# Substitutions in a minibinder against a Corynebacterium DUF3710 protein

A methionine at the end of an exposed strand is the landmark of this site on the DUF3710 domain-containing protein from Corynebacterium. The starting 78-residue minibinder surrounded it with hydrophobic side chains, paired with that strand and lay against a neighbouring helix. All structures and binding effects here were computed rather than measured, and could be mistaken.

Target: MLGRKNKGDKKTVEKVEEVTPPQQERPQNDFGPFDGDTVNFQDFDFSDFASGALDLGSMIIPVPHGGRVSVEMGPEGPQMIHLEIDGGRITPVAFAAPRNGDLWGESVEETVAGMTKDGLDVHLEDGPWGQEICAVAGEGQMRLIGVNGPRWMFRATLAGEKSKADELAKIGREIIARTFIRRGSDPFPAGQPLPVQMPQAMADEVQEQLKQLAHRQNAGSEVVTREPGEDLD

Starting binder: MLNLYEDVKKELAGYFNPDEPFEFKISFELDDKGKLISRLVAKSKPKGKFTVIDGDDIYEYDLDPDYDIDDFFEDIRR

Predicted structure:
């Protein structure tokens, strides 16, 4: 690396001996993801960005104005939570991790190898918390942003149209910066996703909708309305 | 209160043949007044039948059986 040539005109390509690459520093006090075991999310006001916060137990995630939440359910409760926003989808997952380690860095090599094997065009970029994985397939794109914390690792997967990738990344980083991770004291193997739970208000809303649906079926014939546009019958 | 997953599955099963496997997703959003609204989407695994329950409205779509429920959810965003 020939940085700045000395006026003494050495021909030696003196490698700038920056013994180490620039260390990325994450000020845990200035922006997130915060360690929710030591920082209280109630001391923060994100109402300029978010319409509310989604308390999933192990994660507390801001929902940007106009955002939608979708839930993949399994027999033991929610399996996956997605934030649906203009520009794409953001999937947050928190993992158990050792206090001293780099679980995100360890997983980057494996993830890039897997994406490459699946035929994706994959590269790395530097972000506010470290390396980010960027992948493209056709008109679709995906970005993975990982953050190591004390006994946890947080990963946000951003997916959407390639043409909106920069917009999605901007919103995704703003969400991550306002996220809290609550590892808690329960034992989990390193690398295991931390459990999530559906907020009670969401569970209550679903139960109310099921009650309405049951009453509708009991009341007699149900009119099935086809979506307009293509007249789906 | 029983398992929410089983309650949702039970109510959605009425829109499919007996023992027909299906998958489902639930979405939530806040309206202008801050009220929480849910939408339920189910897809028949062997067929391309999608059922959408959006408040009082129920829609059915006959689409490609390989059409992924996540892509469908994205396509019907408001």
């Amino acid at each position: 690396m020939l940085g700045r040539k000395n006026k003494g005109d050495k021909k030696t390509v003196e490698k700038v001996e920056e013994v180490t690459p620039p260390q990325q520093e994450r000020p845990q006090n200035d922006f997130g993801p915060f360690d929710g075991d030591t920082v209280n999310f109630q001391d923060f006001d994100f109402s300029d960005f978010a319409s509310g916060a989604l308390d999933l137990g192990s994660m507390i995630i801001p929902v940007p104005h106009g955002g939608r939440v979708s839930v993949e359910m399994g027999p033991e409760g929610p399996q996956m939570i997605h934030l649906e926003i203009d520009g794409g989808r953001i999937t947050p997952v928190a993992f158990a991790a050792p206090r001293n380690g780099d679980l995100w860095g360890e997983s980057v090599e494996e993830t890039v190898a897997g994406m490459t094997k699946d035929g994706l065009d994959v590269h790395l970029e530097d972000g506010p918390w470290g390396q980010e994985i960027c992948a493209v397939a056709g008109e679709g794109q995906m970005r993975l942003i990982g953050v190591n914390g004390p006994r946890w690792m947080f990963r946000a997967t951003l997916a959407g149209e390639k043409s909106k990738a920069d917009e999605l990344a901007k919103i995704g980083r703003e969400i991550i910066a306002r996220t809290f991770i609550r590892r808690g004291s329960d034992p989990f193997p390193a690398g295991q996703p931390l459990p999530v739970q559906m907020p009670q208000a969401m569970a209550d809303e679903v139960q109310e909708q099921l009650k309405q649906l049951a009453h509708r079926q009991n009341a007699g014939s149900e009119v099935v309305t086809r979506e307009p546009g293509e007249d789906l019958d | 209160m029983l398992n929410l997953y089983e309650d949702v599955k039970k109510e959605l099963a009425g829109y499919f043949n007996p023992d027909e496997p299906f998958e489902f997703k639930i979405s939530f959003e806040l309206d202008d007044k801050g009220k929480l609204i849910s939408r339920l989407v189910a897809k028949s695994k062997p067929k391309g039948k999608f059922t959408v329950i959006d408040g009082d409205d129920i829609y059915e779509y006959d689409l490609d059986p390989d059409y992924d429920i996540d892509d469908f959810f994205e396509d019907i965003r408001r």

Each trial modified the working design, meaning the best one up to that point, and was compared with it.

## Trial 1: S38->A/D56->L

In the model, S38->A/D56->L appeared to leave the binder worse at binding. Binder S38 had hydrogen-bonded to target E205 and Q209, and binder D56 had made a backbone hydrogen bond with target R216. Alanine lacks serine's hydroxyl and leucine lacks aspartate's charge, but with no reliable pose, neither could be singled out.

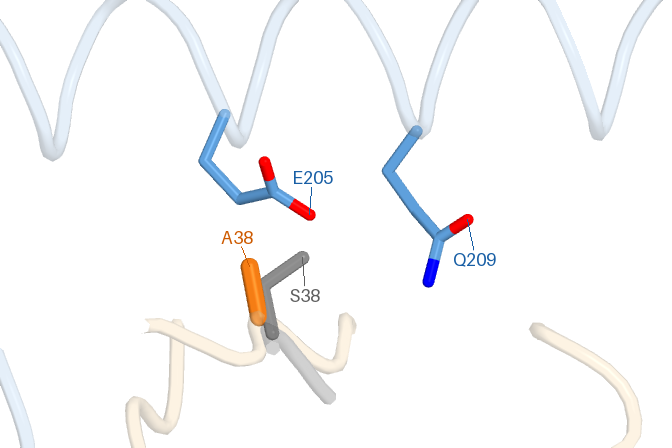
S38->A beside target E205 and Q209, with the old side chain gray, the new one orange and target residues blue. Only one of the repeated predictions is pictured each time, with dashes for its possible hydrogen bonds; some don't hold up in repeat predictions, and the text doesn't count them.

## Trial 2: E11->D

The complex bearing E11->D was likely far looser than with the working design, and could not be placed confidently. Binder E11, in the first helix, had rested against target L210. Aspartate brings the charge closer to the backbone and favors helices less, perhaps a poor match for this hydrophobic neighbour.

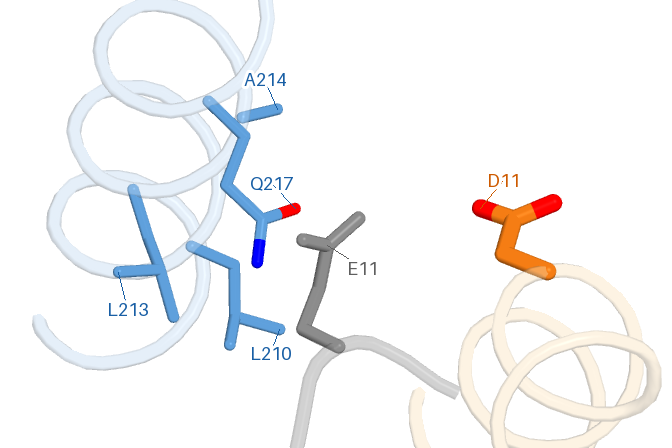
E11->D laid onto the earlier pose, near target L210, L213, A214 and Q217.

## Trial 3: E11->V/D32->E/D56->L

The E11->V/D32->E/D56->L variant was expected to bind more weakly. Binder V11 added target L213 to the L210 contact, while position 32 stayed off the interface. Binder L56 traded the hydrogen bond with target R216 for packing against Q209. The pose moved and binder S38 lost target E205, so polar losses may have outweighed the new packing.

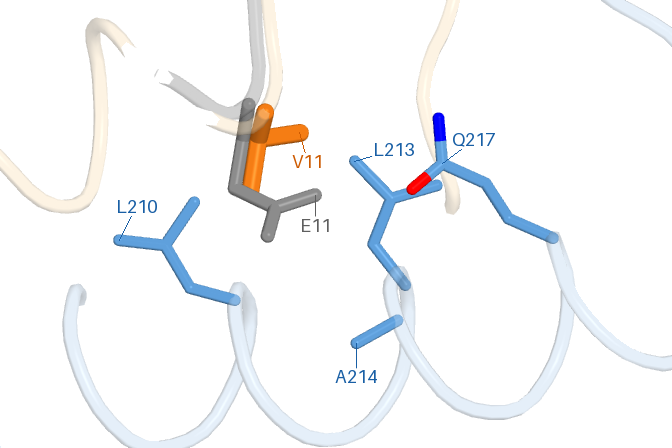
E11->V with target L210, L213, A214 and Q217.

## Trial 4: K25->L/Y59->H

For K25->L/Y59->H, predicted binding fell below that of the working design. Binder K25, on the pairing strand, had formed a salt bridge with target E72, whereas leucine only touched target S70. Binder H59 also lost the tyrosine's contact with target R226. Either loss could have mattered.

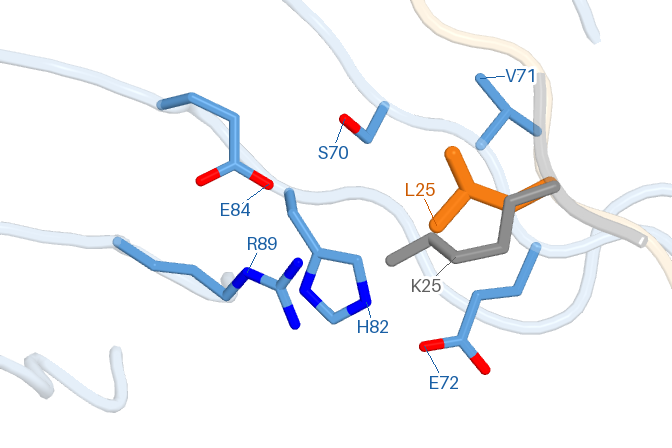
K25->L among target S70, E72 and R89.

## Trial 5: F28->Y/G55->S

F28->Y/G55->S appeared to make the modelled binder much worse, leaving no dependable pose. Binder F28 had paired its backbone with target V69 and nestled among V71, M198, M202 and V206, where a hydroxyl would probably struggle to find a partner. Binder G55 had only grazed the target, but replacing a loop glycine can strain a fold.

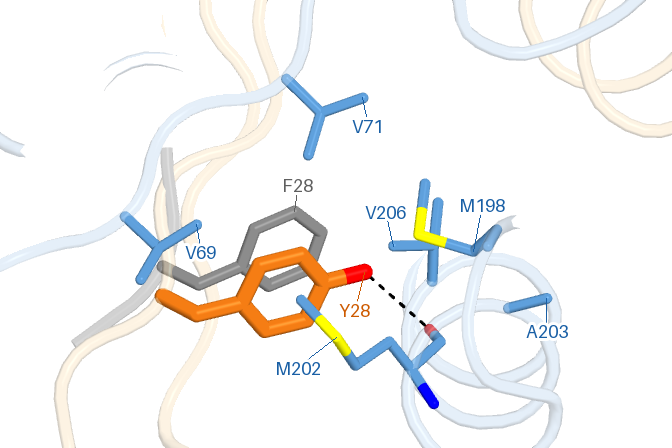
F28->Y among target V69, V71, M198, M202 and V206.

## Trial 6: M1->N/V8->W

With M1->N/V8->W, the complex was likely much looser, and its geometry was uncertain. Binder M1 had no stable contact, while binder V8 had packed against target L210. Crowding by the large tryptophan was a plausible cause, though it was not tested alone.

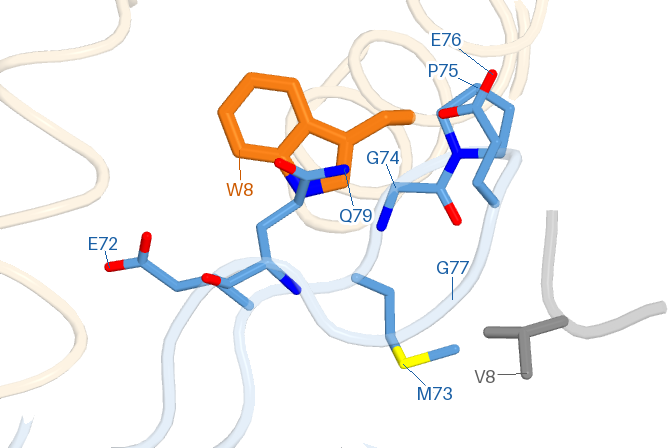
V8->W laid onto the earlier pose, near target M73, G74 and P75.

## Trial 7: K25->R/S27->L

The K25->R/S27->L variant was predicted to bind more strongly and became the working design. Binder R25 kept the salt bridge with target E72, despite the like charge of target R89 nearby. Binder L27 touched target R68, as serine had, but left S70. Binder F24 gained a backbone hydrogen bond with target M73, the landmark methionine, suggesting that the substitutions together extended the strand pairing.

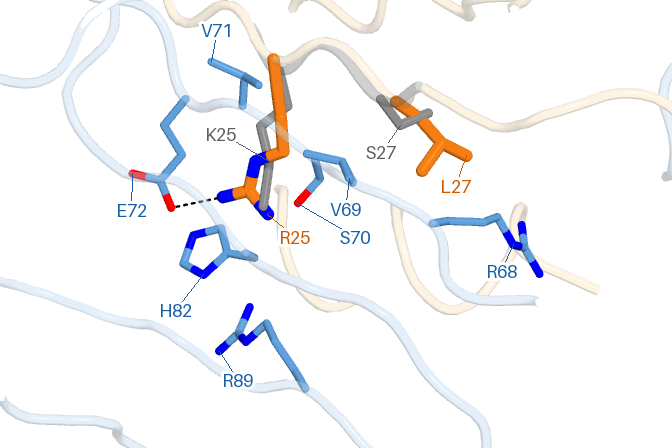
K25->R/S27->L facing target R68, S70, E72 and R89.

## Trial 8: E11->I

Computed binding for E11->I was on par with the working design, and it was not kept. Binder I11 added target L213 and A214 to the L210 contact. However, the pose shifted, and hydrogen bonds from binder F24, S38 and D56 disappeared, possibly cancelling the hydrophobic gain.

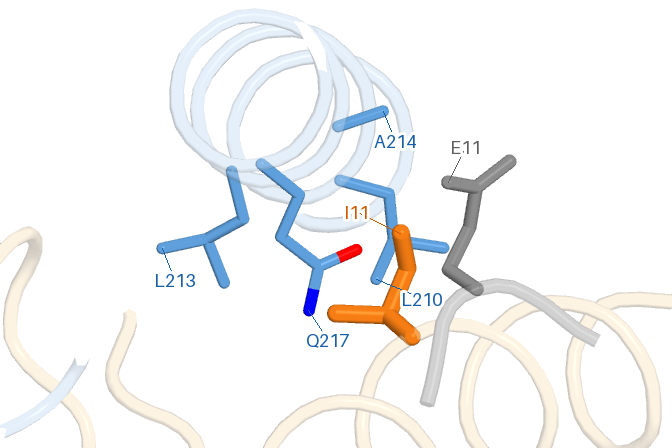
E11->I against target L210, L213, A214 and Q217.

## Trial 9: L2->S/L4->I/E11->V

In the model, L2->S/L4->I/E11->V seemed to improve binding, and all three were carried forward. Binder position 2 lost only a glancing contact. In a shifted pose, binder I4 touched target M73 and A203, where leucine had reached M73, M198, V206 and Q207. Binder V11 covered target L210 and L213. That nonpolar match may have helped, although V11 had also been part of the unfavorable trial 3.

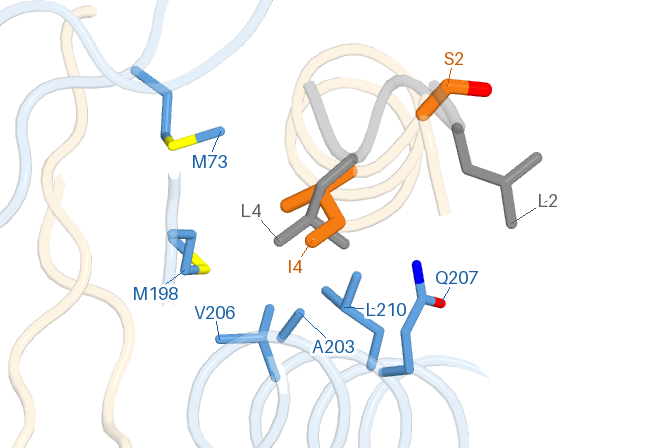
L2->S/L4->I, with target M73, A203, V206 and Q207.

## Trial 10: T51->I

The complex bearing T51->I was likely tighter, so this became the working design. Neither side chain at binder position 51 made steady target contact. As the pose shifted, binder F24 regained its backbone bond with target M73 and binder L40 met target V206, while other contacts were lost. Isoleucine might have stabilized the binder's third strand, but no direct contact explained the gain.

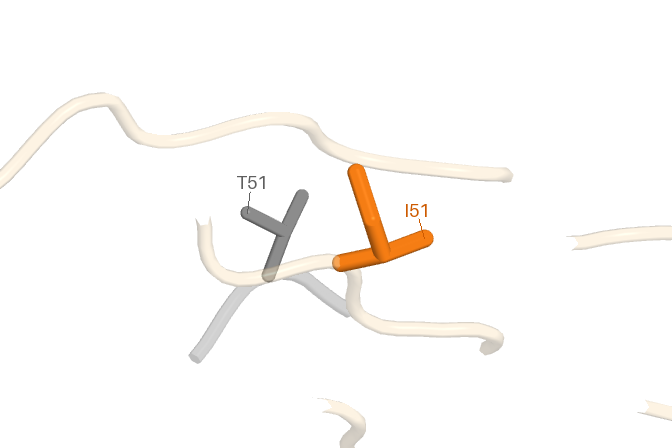
T51->I, with the old binder laid onto the new pose and no target residue close enough to draw.

## Trial 11: F24->M/D32->E/I37->V

The F24->M/D32->E/I37->V variant was expected to bind about as well as the working design, which stayed unchanged. Binder M24 preserved both the packing and the backbone bond with target M73, suggesting that a ring was not essential. Binder position 32 remained out of contact, and position 37 still only brushed target E205.

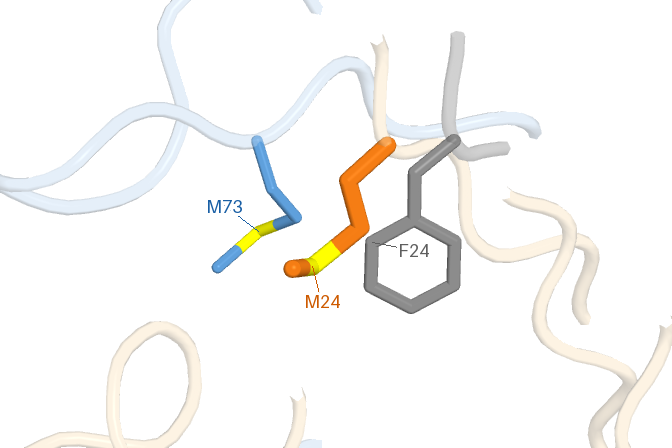
F24->M beside target M73.

## Trial 12: I4->T/R25->K/G55->T

For I4->T/R25->K/G55->T, predicted binding was weaker. Binder I4 had by then settled against target V206 and Q207, whereas the smaller, more polar threonine touched only M73. Binder K25 kept the bridge to target E72 but lay close to the positive R89, and binder T55 hardly reached the target. Poorer hydrophobic filling was one possible cause.

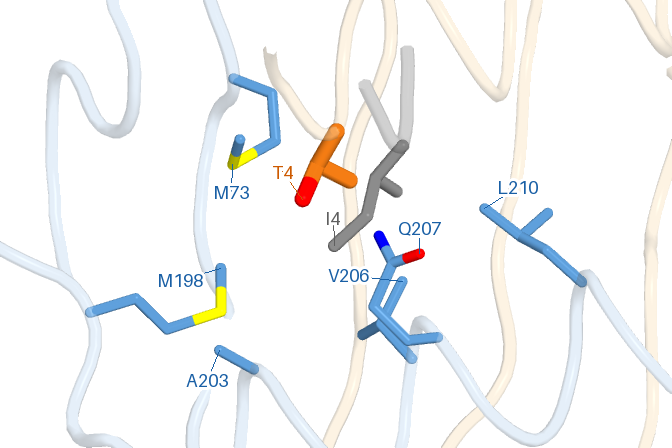
I4->T near target M73, V206 and Q207.

## Trial 13: V8->A/F73->I

V8->A/F73->I appeared to leave the modelled binder better at binding, and both were kept. Binder A8 still reached target L210. In the second helix, binder F73 had grazed target S70, while I73 made a backbone hydrogen bond with target R68. Binder V11 gained target A214 and Q217, and binder Y15 hydrogen-bonded to target E222. Smaller side chains may have let both helices seat better.

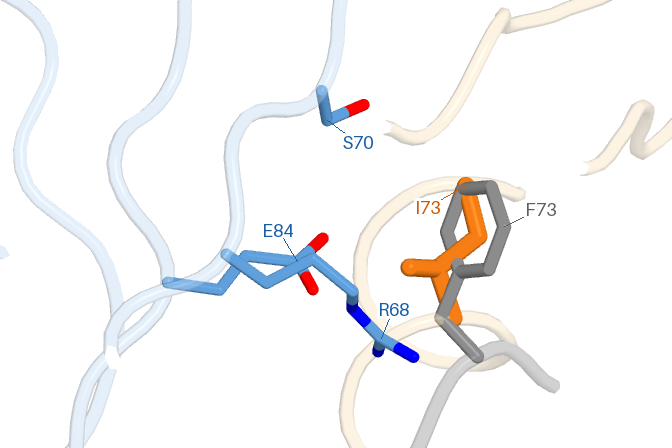
F73->I near target R68, S70 and E84.

## Trial 14: R25->K/S38->P

With R25->K/S38->P, the complex was likely far looser. Binder K25 retained the salt bridge with target E72. Binder P38 packed against target E205, V206 and Q209 but lost serine's hydrogen bonds to E205, and binder I26 lost its pairing with target V71. Proline has neither a hydroxyl nor a backbone NH and distorts strands, making it the likelier culprit.

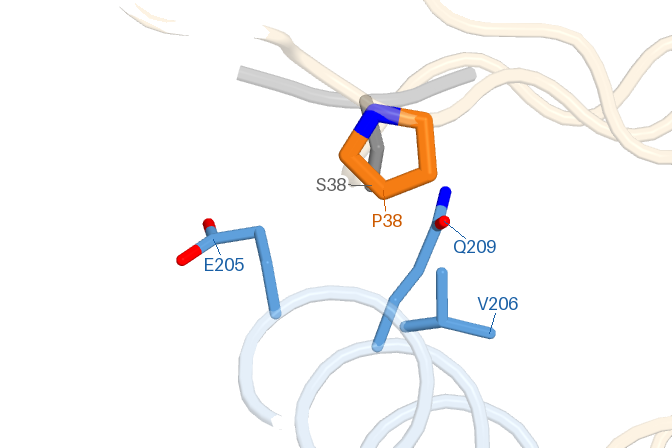
S38->P against target E205, V206 and Q209.

## Trial 15: S38->R/L63->K

The S38->R/L63->K variant was predicted to bind much more weakly. Binder R38 formed a salt bridge with target E205 and a hydrogen bond with Q209, but lost the backbone bond to E205. Binder K63 gave up leucine's packing on target G229 and L232. The pose shifted and binder R25 lost its bridge to target E72, perhaps because position 38 had too little room for arginine.

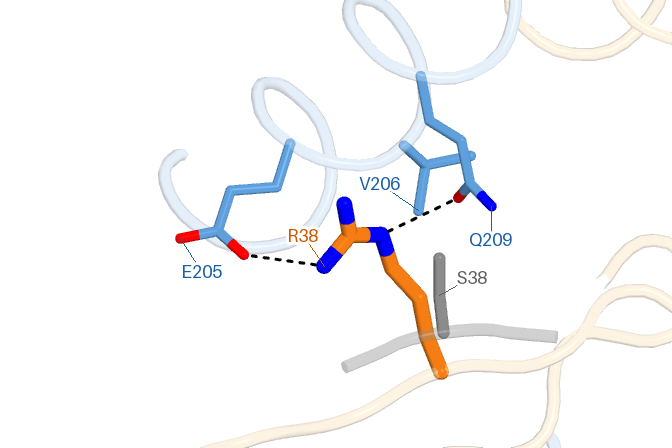
S38->R against target E205, V206 and Q209.

## Trial 16: I4->L/R25->K/D56->K

Computed binding for I4->L/R25->K/D56->K was below that of the working design. Binder L4 kept isoleucine's contacts and added target M198, while binder K25 held target E72 but again approached R89. Binder D56 had been salt-bridged to target R216, and lysine only skimmed that area. The charge reversal probably contributed, though it was not isolated.

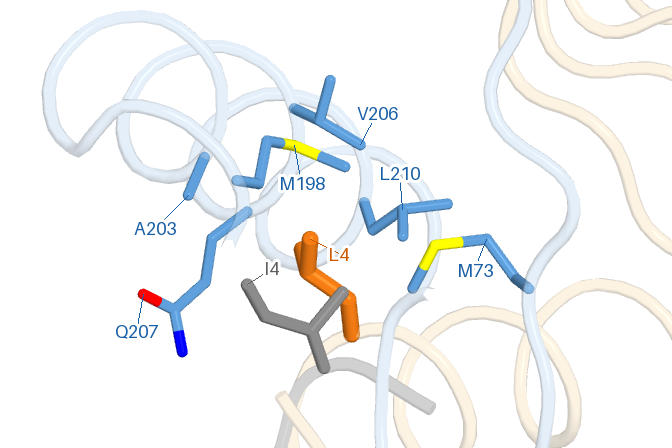
I4->L among target M73, M198, A203, V206 and Q207.

## Trial 17: L27->F/R39->M

In the model, L27->F/R39->M seemed to weaken binding. Binder L27 had rested on target S70, while F27 lay on E72. Binder M39 removed a like-charge approach to target R68 but made no lasting contact. Binder I26 now paired with target M73, and binder F24 lost its packing there, suggesting that the strand had slipped along the target.

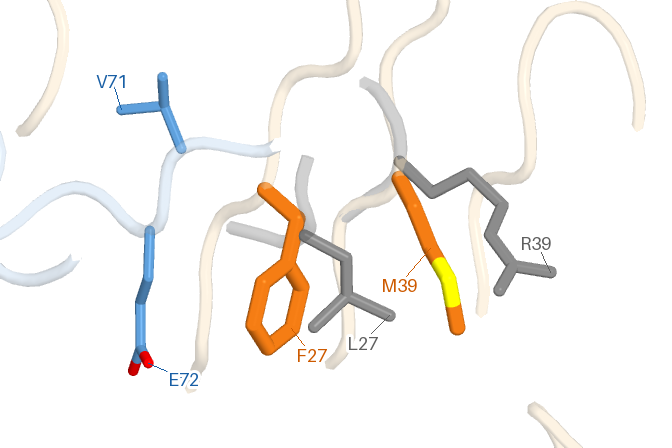
L27->F/R39->M, with the old binder laid onto the new pose, near target V71 and E72.

## What this target wants from a binder

The best design came from trial 13 and carried L2->S/L4->I/V8->A/E11->V/K25->R/S27->L/T51->I/F73->I. It had a confidently modelled interface and was predicted to bind far better than the starting design.

Final binder: MSNIYEDAKKVLAGYFNPDEPFEFRILFELDDKGKLISRLVAKSKPKGKFIVIDGDDIYEYDLDPDYDIDDFIEDIRR

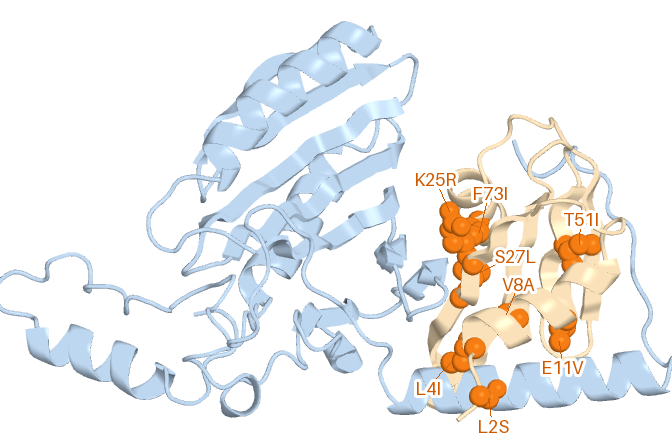
The final complex, with the target pale blue, the binder pale orange and side chains that differ from the start as orange spheres.

The predictions favor a strand that pairs binder I26 and F28 with target V69 and V71, and buries hydrophobic side chains against target M73, M198, M202 and V206. Binder position 24 accepted phenylalanine or methionine. Along the first helix, they favor compact nonpolar residues: isoleucine at 4 against target M73 and V206, alanine at 8 against L210, and valine at 11 against L213 and A214.

Around that core, the models prefer arginine at binder 25 for target E72, a small hydrogen-bonding serine at 38 for E205, and aspartate at 56 for R216. Leucine suited binder 27, as did isoleucine at 73 and, apparently indirectly, at 51.

They argue against aspartate at binder 11 and, more tentatively, against a polar residue at 4, bulky rings at 8 or 27, a hydroxyl at 28, and replacing S38, D56 or L63. Only substitutions at 11 and 51 were tested alone, so the other preferences remain inferences from combinations.